# Shaping a nanobody against holo-[acyl-carrier-protein] synthase

The site addressed here, on holo-[acyl-carrier-protein] synthase from a Marinimicrobia bacterium, poses a problem of mixed chemistry. Much of it is loop, with hydrophobic side chains lying among charged groups and exposed backbone, so a binder must cover the oily parts without stranding the polar ones. All structures and effects on binding are a model's computed estimates, presumably reasonable but never measured.

Target sequence: MTSKIFIGTDIVQIERIRTLLSSENDKFVSKVFTENEASYCKSKANPSIHFAGRFAAKEAIKKCILSSSVIDSLDFKDIEVLPKSNGAPTVTKINKIPYSDLQVSISHEKDYAIAMAMILL

Starting nanobody: QVQLQESGGGLVQPGGSLRLSCAASGSTSSIPIMGWYRQAPGKQRELVAAILRNGNAGYADSVKGRFTISRDNAKNTVYLQMNSLKPEDTAVYYCTASVVLIRRRYWGQGTQVTVSS

Folding the sequences together gives this model.
């Protein structure tokens, strides 16, 4: 039996996230982010960039897992993405899914955040 | 083709325990992922737990610490030990087997678990 790799990607317009934060802050944040993620992002000079990065990361992870057909759905709050001590993003929590490895990368440009995820089952 | 047969459901009082079993047969030479879903009346089907051949397991938050999934690879059988059962655990429990290479998920017929005074 051979382990199988699945990937997912997502791109998010940072301004879309900024708008959600200003108009629906408590609702958007509480539905999508863990308390730890929200605290981390709010501590940054430009929170919108970091929220956008985590949103893209969670979307990439969800696509990655759903394309494996192991599970029908995964909620945003089932996933937590926080930096390691060296600043790199890592999945610090994921509910429901057994896996051998799960990796995520986040990058941003002026207007966009992009993420890629890989899961080894 | 994989066929799944669940057993071990029943009626139990709150705080009690049950152990579900599910045996796989058919084209079962190597099943990478086995697991359990449940569906309560009027609710969407939800993942309870799943386990890889190497023993790595995942659980829904609602059952962590109370339920334990395990498997016997030689018997192609997955187990769900359910402890500290609550009324909200009442549901039909479905065994699943995922054959990742062909992206197929097979389902058992389901076994009823009822937690009631």
């Amino acid at each position: 039996m051979t382990s199988k790799i699945f990937i997912g990607t997502d791109i998010v317009q940072i301004e879309r996230i900024r708008t959600l934060l200003s108009s629906e802050n408590d609702k958007f944040v509480s539905k999508v982010f863990t308390e730890n993620e929200a605290s981390y992002c709010k501590s940054k000079a430009n929170p919108s960039i970091h929220f956008a990065g985590r949103f893209a990361a969670k979307e990439a992870i969800k696509k990655c897992i759903l394309s494996s057909s192991v599970i029908d759905s995964l909620d945003f709050k089932d996933i937590e993405v926080l930096p390691k001590s060296n600043g790199a993003p890592t999945v610090t929590k994921i509910n429901k899914i057994p896996y051998s490895d799960l990796q995520v990368s986040i990058s941003h440009e002026k207007d966009y955040a992009i993420a890629m995820a890989m899961i080894l089952l | 083709q994989v066929q799944l047969q669940e057993s071990g459901g029943g009626l139990v009082q709150p705080g009690g325990s049950l152990r579900l079993s599910c045996a796989a047969s058919g084209s079962t030479s190597s099943i990478p992922i086995m697991g359990w879903y449940r569906q309560a009346p009027g609710k969407q089907r939800e993942l309870v737990a799943a386990i890889l051949r190497n023993g790595n397991a995942g659980y829904a938050d609602s059952v962590k610490g109370r339920f334990t999934i395990s498997r016997d690879n030689a018997k192609n059988t997955v187990y769900l030990q359910m402890n500290s059962l609550k009324p909200e655990d009442t549901a039909v429990y479905y065994c699943t087997a995922s054959v990742v290479l062909i992206r197929r998920r097979y389902w058992g017929q389901g076994t009823q678990v009822t937690v009631s005074s």

Residues are numbered sequentially along each chain, not by an antibody scheme. In the starting design, the binder's CDR2 lies along the target's Lys96–Tyr99 loop. Its framework and CDR3 meet the target's Ser69–Asp72 loop, and CDR3 also reaches the strand carrying Lys4 and Phe6.

## The CDR2 edge and the CDR3 hydrophobic contact

With tyrosine in place of the binder's Gly58, predicted affinity is essentially unchanged. The glycine only grazes the target's Lys96, Ile97 and Pro98, whereas the ring rests against these and Asn95, and binder Arg103 gains contact with target Ser69. However, binder Tyr37 and Tyr59 lose their hydrogen bonds to the backbone of target Val70 and Lys96, and binder Leu47 leaves target Ile71. Gains and losses may cancel, and the starting design remains the running best.

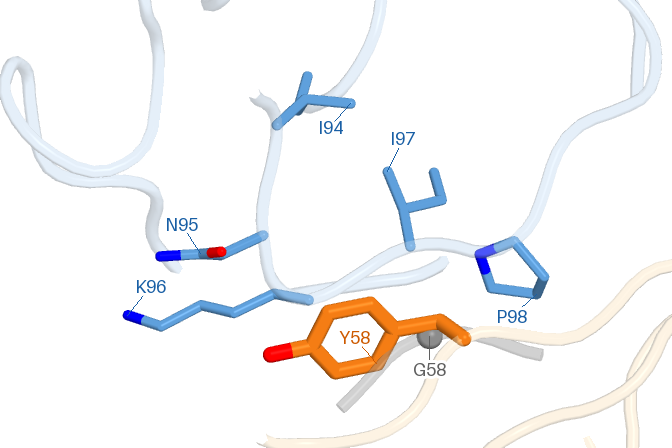
Tyrosine in place of binder Gly58 near target Asn95–Pro98, with the old side chain gray, the new one orange and target residues blue. Each close-up shows one of several predicted models, with close polar atoms joined by dashes; the text goes by what most predictions agree on, which may be fewer bonds.

A mutant with leucine in place of Val100, in CDR3, is predicted to bind more tightly. Valine lies against the target's Lys4 and Phe6, while leucine keeps Lys4 and trades Phe6 for Leu121. The extra carbon plausibly lets it reach further across these hydrophobic strand residues. This mutant becomes the running best.

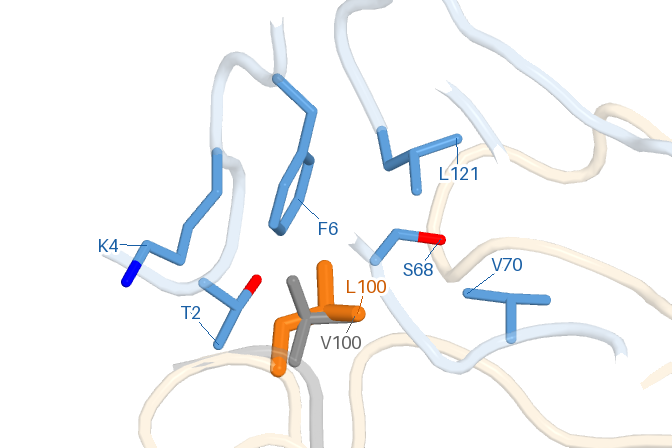
Leucine in place of binder Val100, with target Lys4, Phe6 and Leu121.

Leucine in place of Gly58 has a strongly negative predicted effect. The glycine sat lightly against the target's Lys96–Pro98, but the model cannot place the mutant with confidence, so there are no new contacts to interpret. Size alone is an unlikely cause, since the larger tyrosine was tolerated.

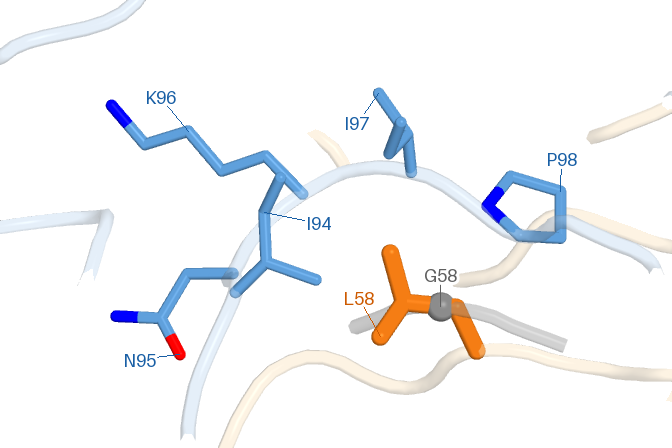
Leucine in place of binder Gly58, beside target Ile94–Pro98.

With glycine in place of Asn56, the nanobody is far less likely to bind, by the model. The asparagine hydrogen-bonds to the backbone of target Tyr99, and the mutant has no reliable docked position. Losing that amide may remove an anchor for CDR2.

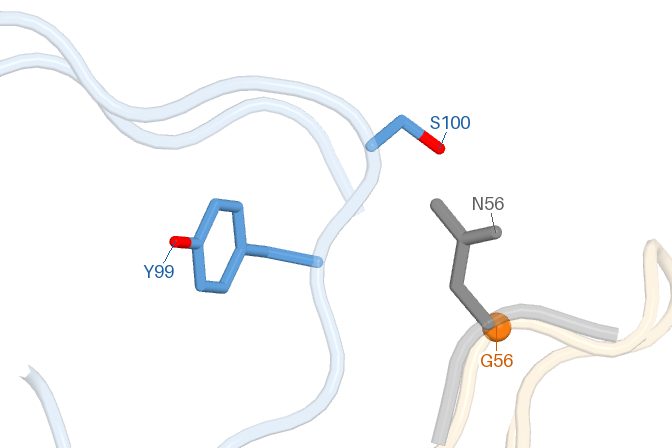
Glycine in place of binder Asn56, near target Tyr99 and Ser100.

Phenylalanine in place of Tyr59 leaves predicted binding about where it was. Both residues bond to target Lys96 from backbone to backbone, which needs no side-chain hydroxyl. The running best keeps its tyrosine.

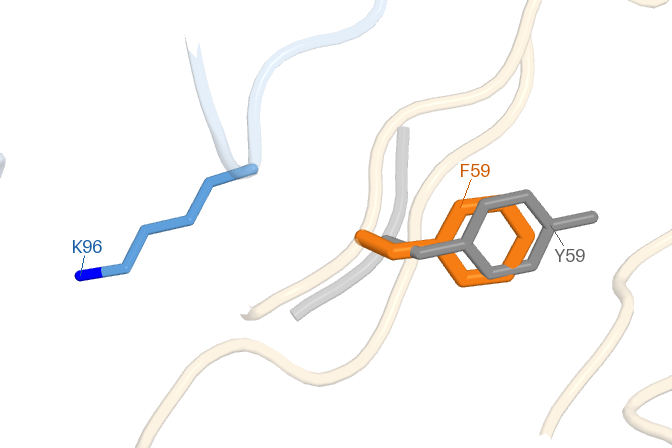
Phenylalanine in place of binder Tyr59, next to target Lys96.

Methionine in place of Asn56 is expected to give a much weaker binder. The hydrogen bond to the target's Tyr99 backbone disappears, the methionine only brushes Pro98 and Tyr99, and the nanobody shifts on the target. Since both a minimal residue and a long nonpolar one fare badly, the polar amide is probably what matters.

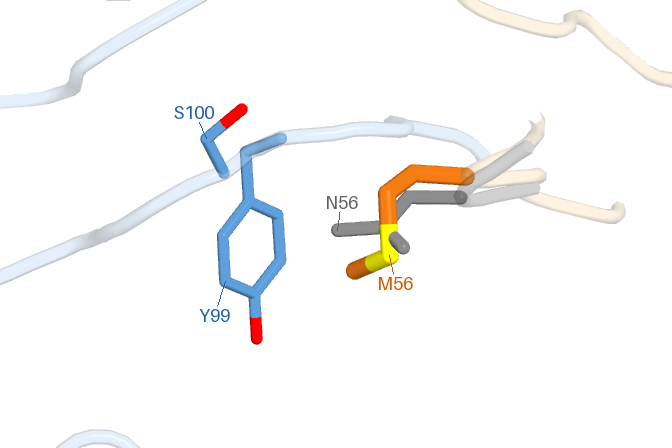
Methionine in place of binder Asn56, near target Tyr99 and Ser100.

Isoleucine in place of Leu52 makes no appreciable difference to predicted affinity. It preserves the leucine's packing against target Pro98 and Tyr99 and adds Ser100. Either isomer seems able to cover this surface, and the swap is not carried forward.

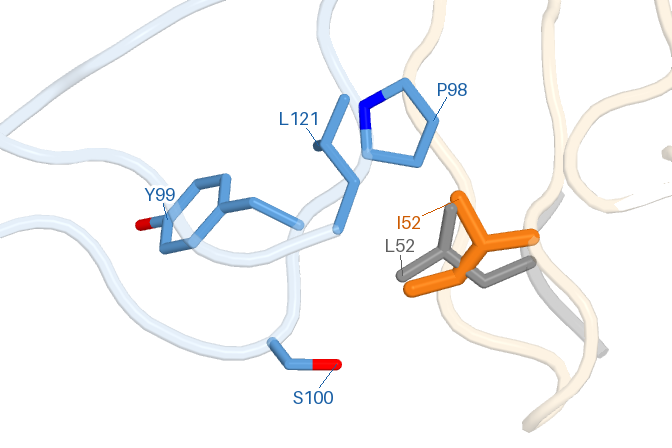
Isoleucine in place of binder Leu52, with target Pro98, Tyr99, Ser100 and Leu121.

## CDR1 and the flanking target loops

For valine in place of Ile33, in CDR1, predicted affinity is higher. Isoleucine touches the target's Val70 and Leu121, and valine keeps only Val70. Meanwhile binder Leu52 takes up contact with Leu121, and binder Arg105 settles against Val70. Removing one carbon may give these neighbors room to fit better. The swap joins Leu100 in the running best.

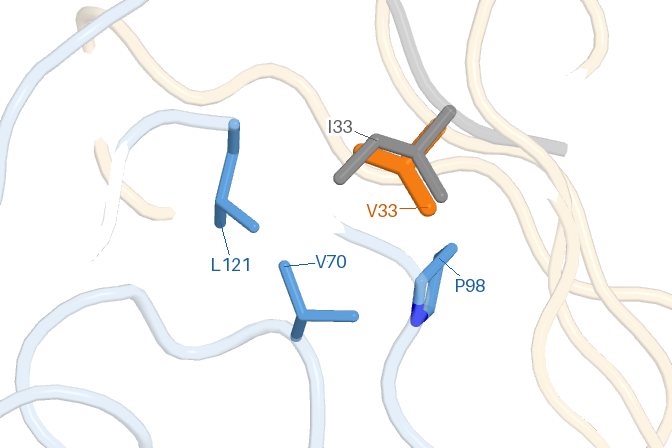
Valine in place of binder Ile33, with target Val70, Pro98 and Leu121.

A double mutant, with threonine in place of Pro32 and methionine in place of Asn56, is predicted to bind more weakly. The proline's packing on target Thr2 fades to a glancing touch, and methionine again forfeits the bond to the Tyr99 backbone. Binder Arg105 loses its packing on target Val70, although binder Arg103 escapes the like charge of target Lys4. Methionine was harmful alone and is the likelier cause, while the threonine's share is unknown.

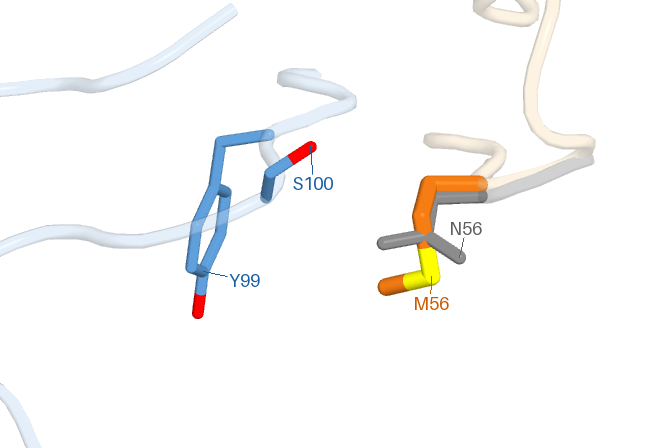
Methionine in place of binder Asn56 in the double mutant, near target Tyr99 and Ser100.

Valine in place of Gly58 lowers predicted affinity sharply. It presses on the target's Lys96–Pro98, which glycine hardly meets, but the backbone-directed hydrogen bonds of binder Tyr37 and Tyr59 are lost, as is the contact of binder Leu47 with target Ile71. Tyrosine caused the same losses without a net penalty, so they do not fully explain the result. Its broad ring may compensate in a way that branched aliphatic side chains cannot.

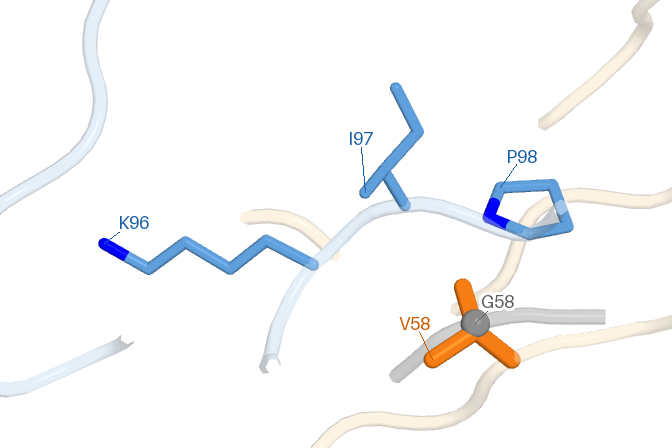
Valine in place of binder Gly58, beside target Lys96, Ile97 and Pro98.

With lysine in place of Arg105, the predicted effect is neutral. Lysine gives up the packing on target Val70 but retains the hydrogen bond to its backbone and the salt bridge with Asp72. A long, positively charged side chain appears sufficient, and arginine stays in the running best.

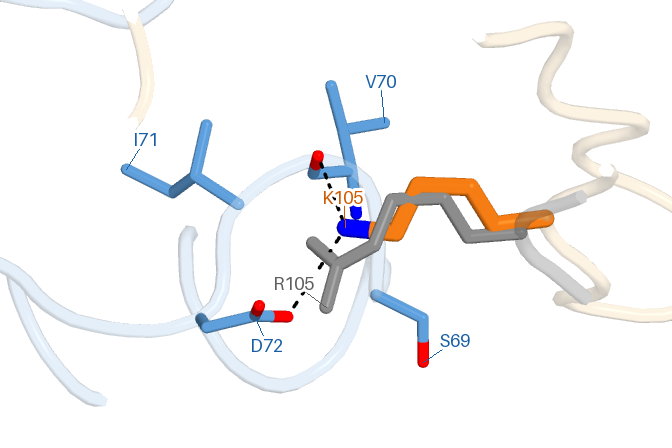
Lysine in place of binder Arg105, along target Ser69–Asp72.

## The N-terminal rim and the surrounding loops

Glycine in place of Pro32, together with serine in place of Leu101, is expected to make a stronger binder. Glycine scarcely reaches target Thr2, on which proline packed, and position 101 stays in marginal contact with target Lys4. Binder Arg103 no longer sits near Lys4, which may relieve repulsion, although the same relief accompanied the weaker Thr32 and Met56 mutant. Greater loop freedom or less exposed hydrophobic surface could contribute, but neither swap can be credited alone. Both enter the running best.

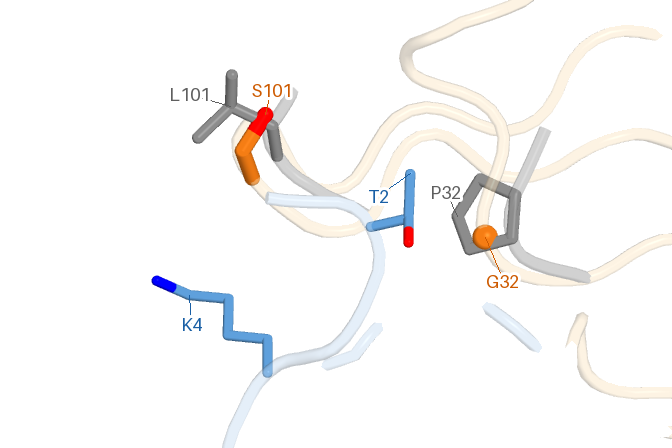
Glycine in place of binder Pro32 and serine in place of Leu101, with target Thr2 and Lys4.

Combining phenylalanine in place of Tyr59 with phenylalanine in place of Arg105 gives a mutant predicted to bind far more weakly. The nanobody docks differently, with Phe59 barely reaching target Ile7 and Phe105 lying on target Ser105–Ser107 and Ile114–Met116. The backbone bond to target Lys96 is gone, as are the arginine's bonds to the Ser69 and Val70 backbone and its salt bridge with Asp72. Because Phe59 alone was harmless in an earlier background, the loss of the charged, hydrogen-bonding side chain at 105 is the probable cause.

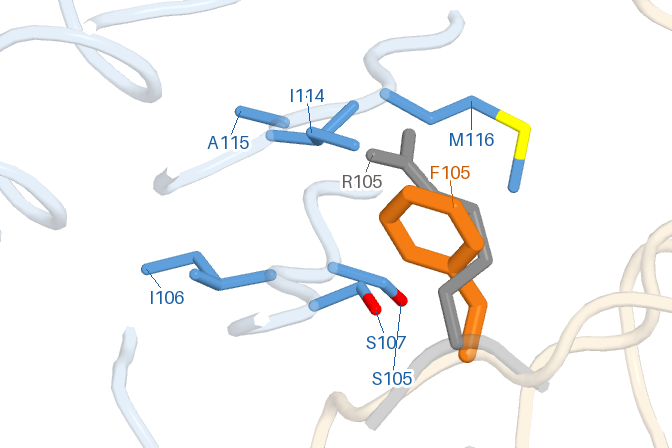
Phenylalanine in place of binder Arg105, with the old binder overlaid on the new pose, by target Ser105–Ser107 and Ile114–Met116.

Predicted affinity holds steady with valine in place of Ile51. Both residues only skim target Pro98, so the missing carbon has little interface to affect. The running best is unchanged.

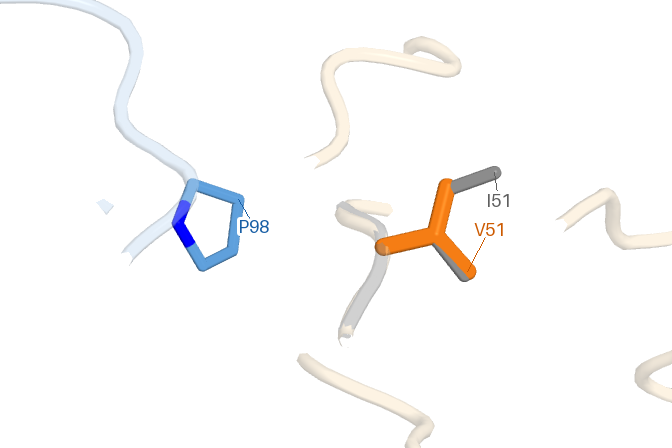
Valine in place of binder Ile51, near target Pro98.

A mutant with valine in place of Ser101 is about as likely to bind as the running best, by the model. Neither side chain does more than graze target Lys4, suggesting that the earlier gain does not depend on the serine hydroxyl. Serine is retained.

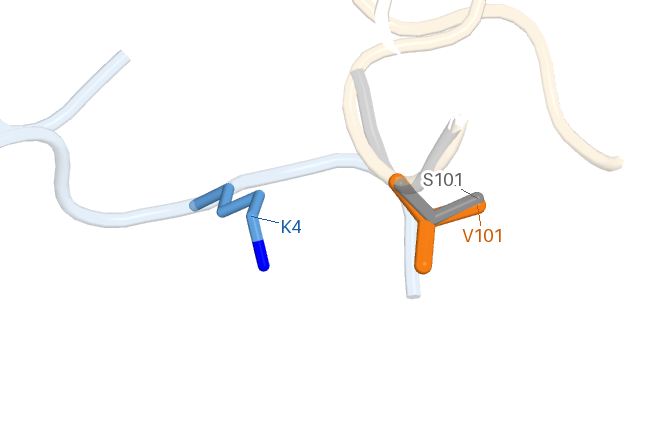
Valine in place of binder Ser101, near target Lys4.

For valine in place of Ile31 plus phenylalanine in place of Leu100, the predicted effect is large and negative. Position 31 loses its faint contact with target Thr2, while phenylalanine meets the same target residues as leucine now does: Lys4, Phe6 and Leu121. Nearby, binder Arg103 loses its packing on target Phe6 and its backbone hydrogen bond to Ser69, and binder Arg105 no longer rests on Val70. The rigid ring may crowd CDR3, but the two swaps are not tested separately.

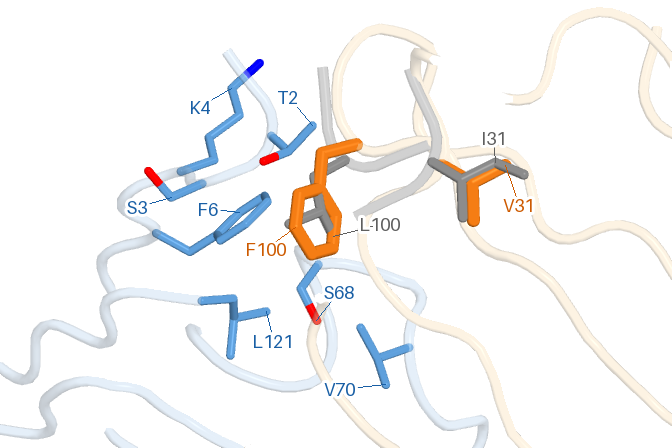
Phenylalanine in place of binder Leu100 and valine in place of Ile31, with target Thr2–Lys4, Phe6, Val70 and Leu121.

Proline in place of Ser98, in CDR3, is expected to give a far weaker binder. Serine lightly touches target Ser69 and Val70, whereas proline packs against Ser69. Binder Tyr37 exchanges its hydrogen bond to the Val70 backbone for contact with target Asp72, and binder Arg53 and Leu100 lose target Thr2 and Lys4, respectively. Proline restricts the backbone and lacks an amide hydrogen, so it may distort the base of the loop. The swap is dropped.

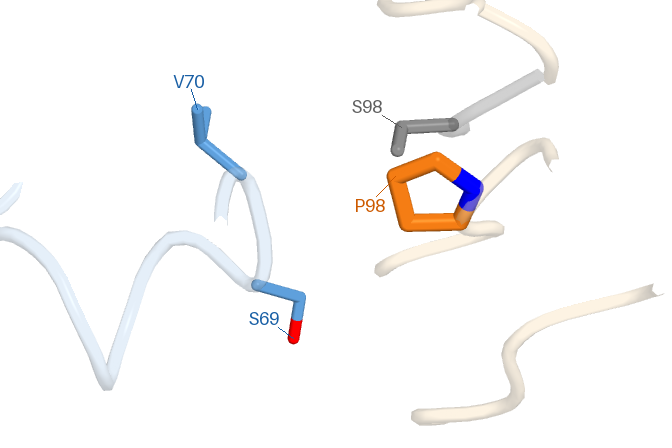
Proline in place of binder Ser98, beside target Ser69 and Val70.

## The assembled interface

The best design overall carries Gly32, Val33, Leu100 and Ser101. It is predicted to bind much more tightly than the starting nanobody, and its interface is modelled with confidence.

Final sequence: QVQLQESGGGLVQPGGSLRLSCAASGSTSSIGVMGWYRQAPGKQRELVAAILRNGNAGYADSVKGRFTISRDNAKNTVYLQMNSLKPEDTAVYYCTASVLSIRRRYWGQGTQVTVSS

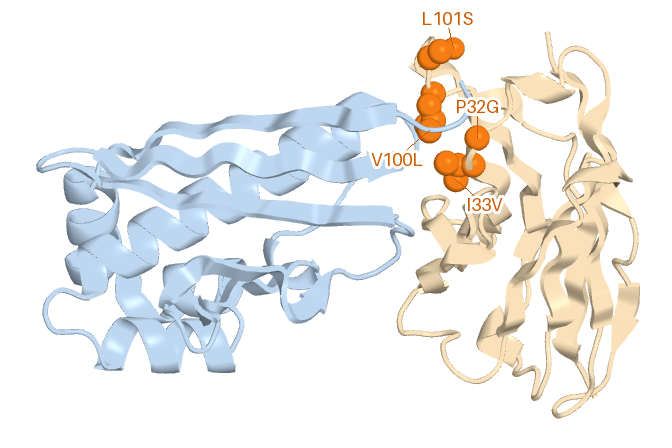
The final complex, with the target pale blue, the binder pale orange and side chains that differ from the start as orange spheres.

The predictions favor polar anchors on the target's loops. Asparagine at binder position 56 bonds to the Tyr99 backbone, and arginine or lysine at 105 engages the Val70 backbone and Asp72. Binder Tyr37 and Arg45, neither of them varied, support that same loop, while the backbone of binder residue 59 pairs with target Lys96 whether it carries tyrosine or phenylalanine.

Between these anchors, the model prefers moderately sized aliphatic residues: leucine at 100 against target Lys4, Phe6 and Leu121, valine at 33 against Val70, and leucine or isoleucine at 52 over Pro98 and Tyr99. Glycine at 32 and serine at 101 are favored as a pair. The predictions argue against glycine or methionine at 56, leucine or valine at 58, and proline at 98. Phenylalanine at 100 or 105 is also suspect, though each is seen only in a double mutant. Added contact is a poor guide on this surface when it costs existing bonds to the target's backbone.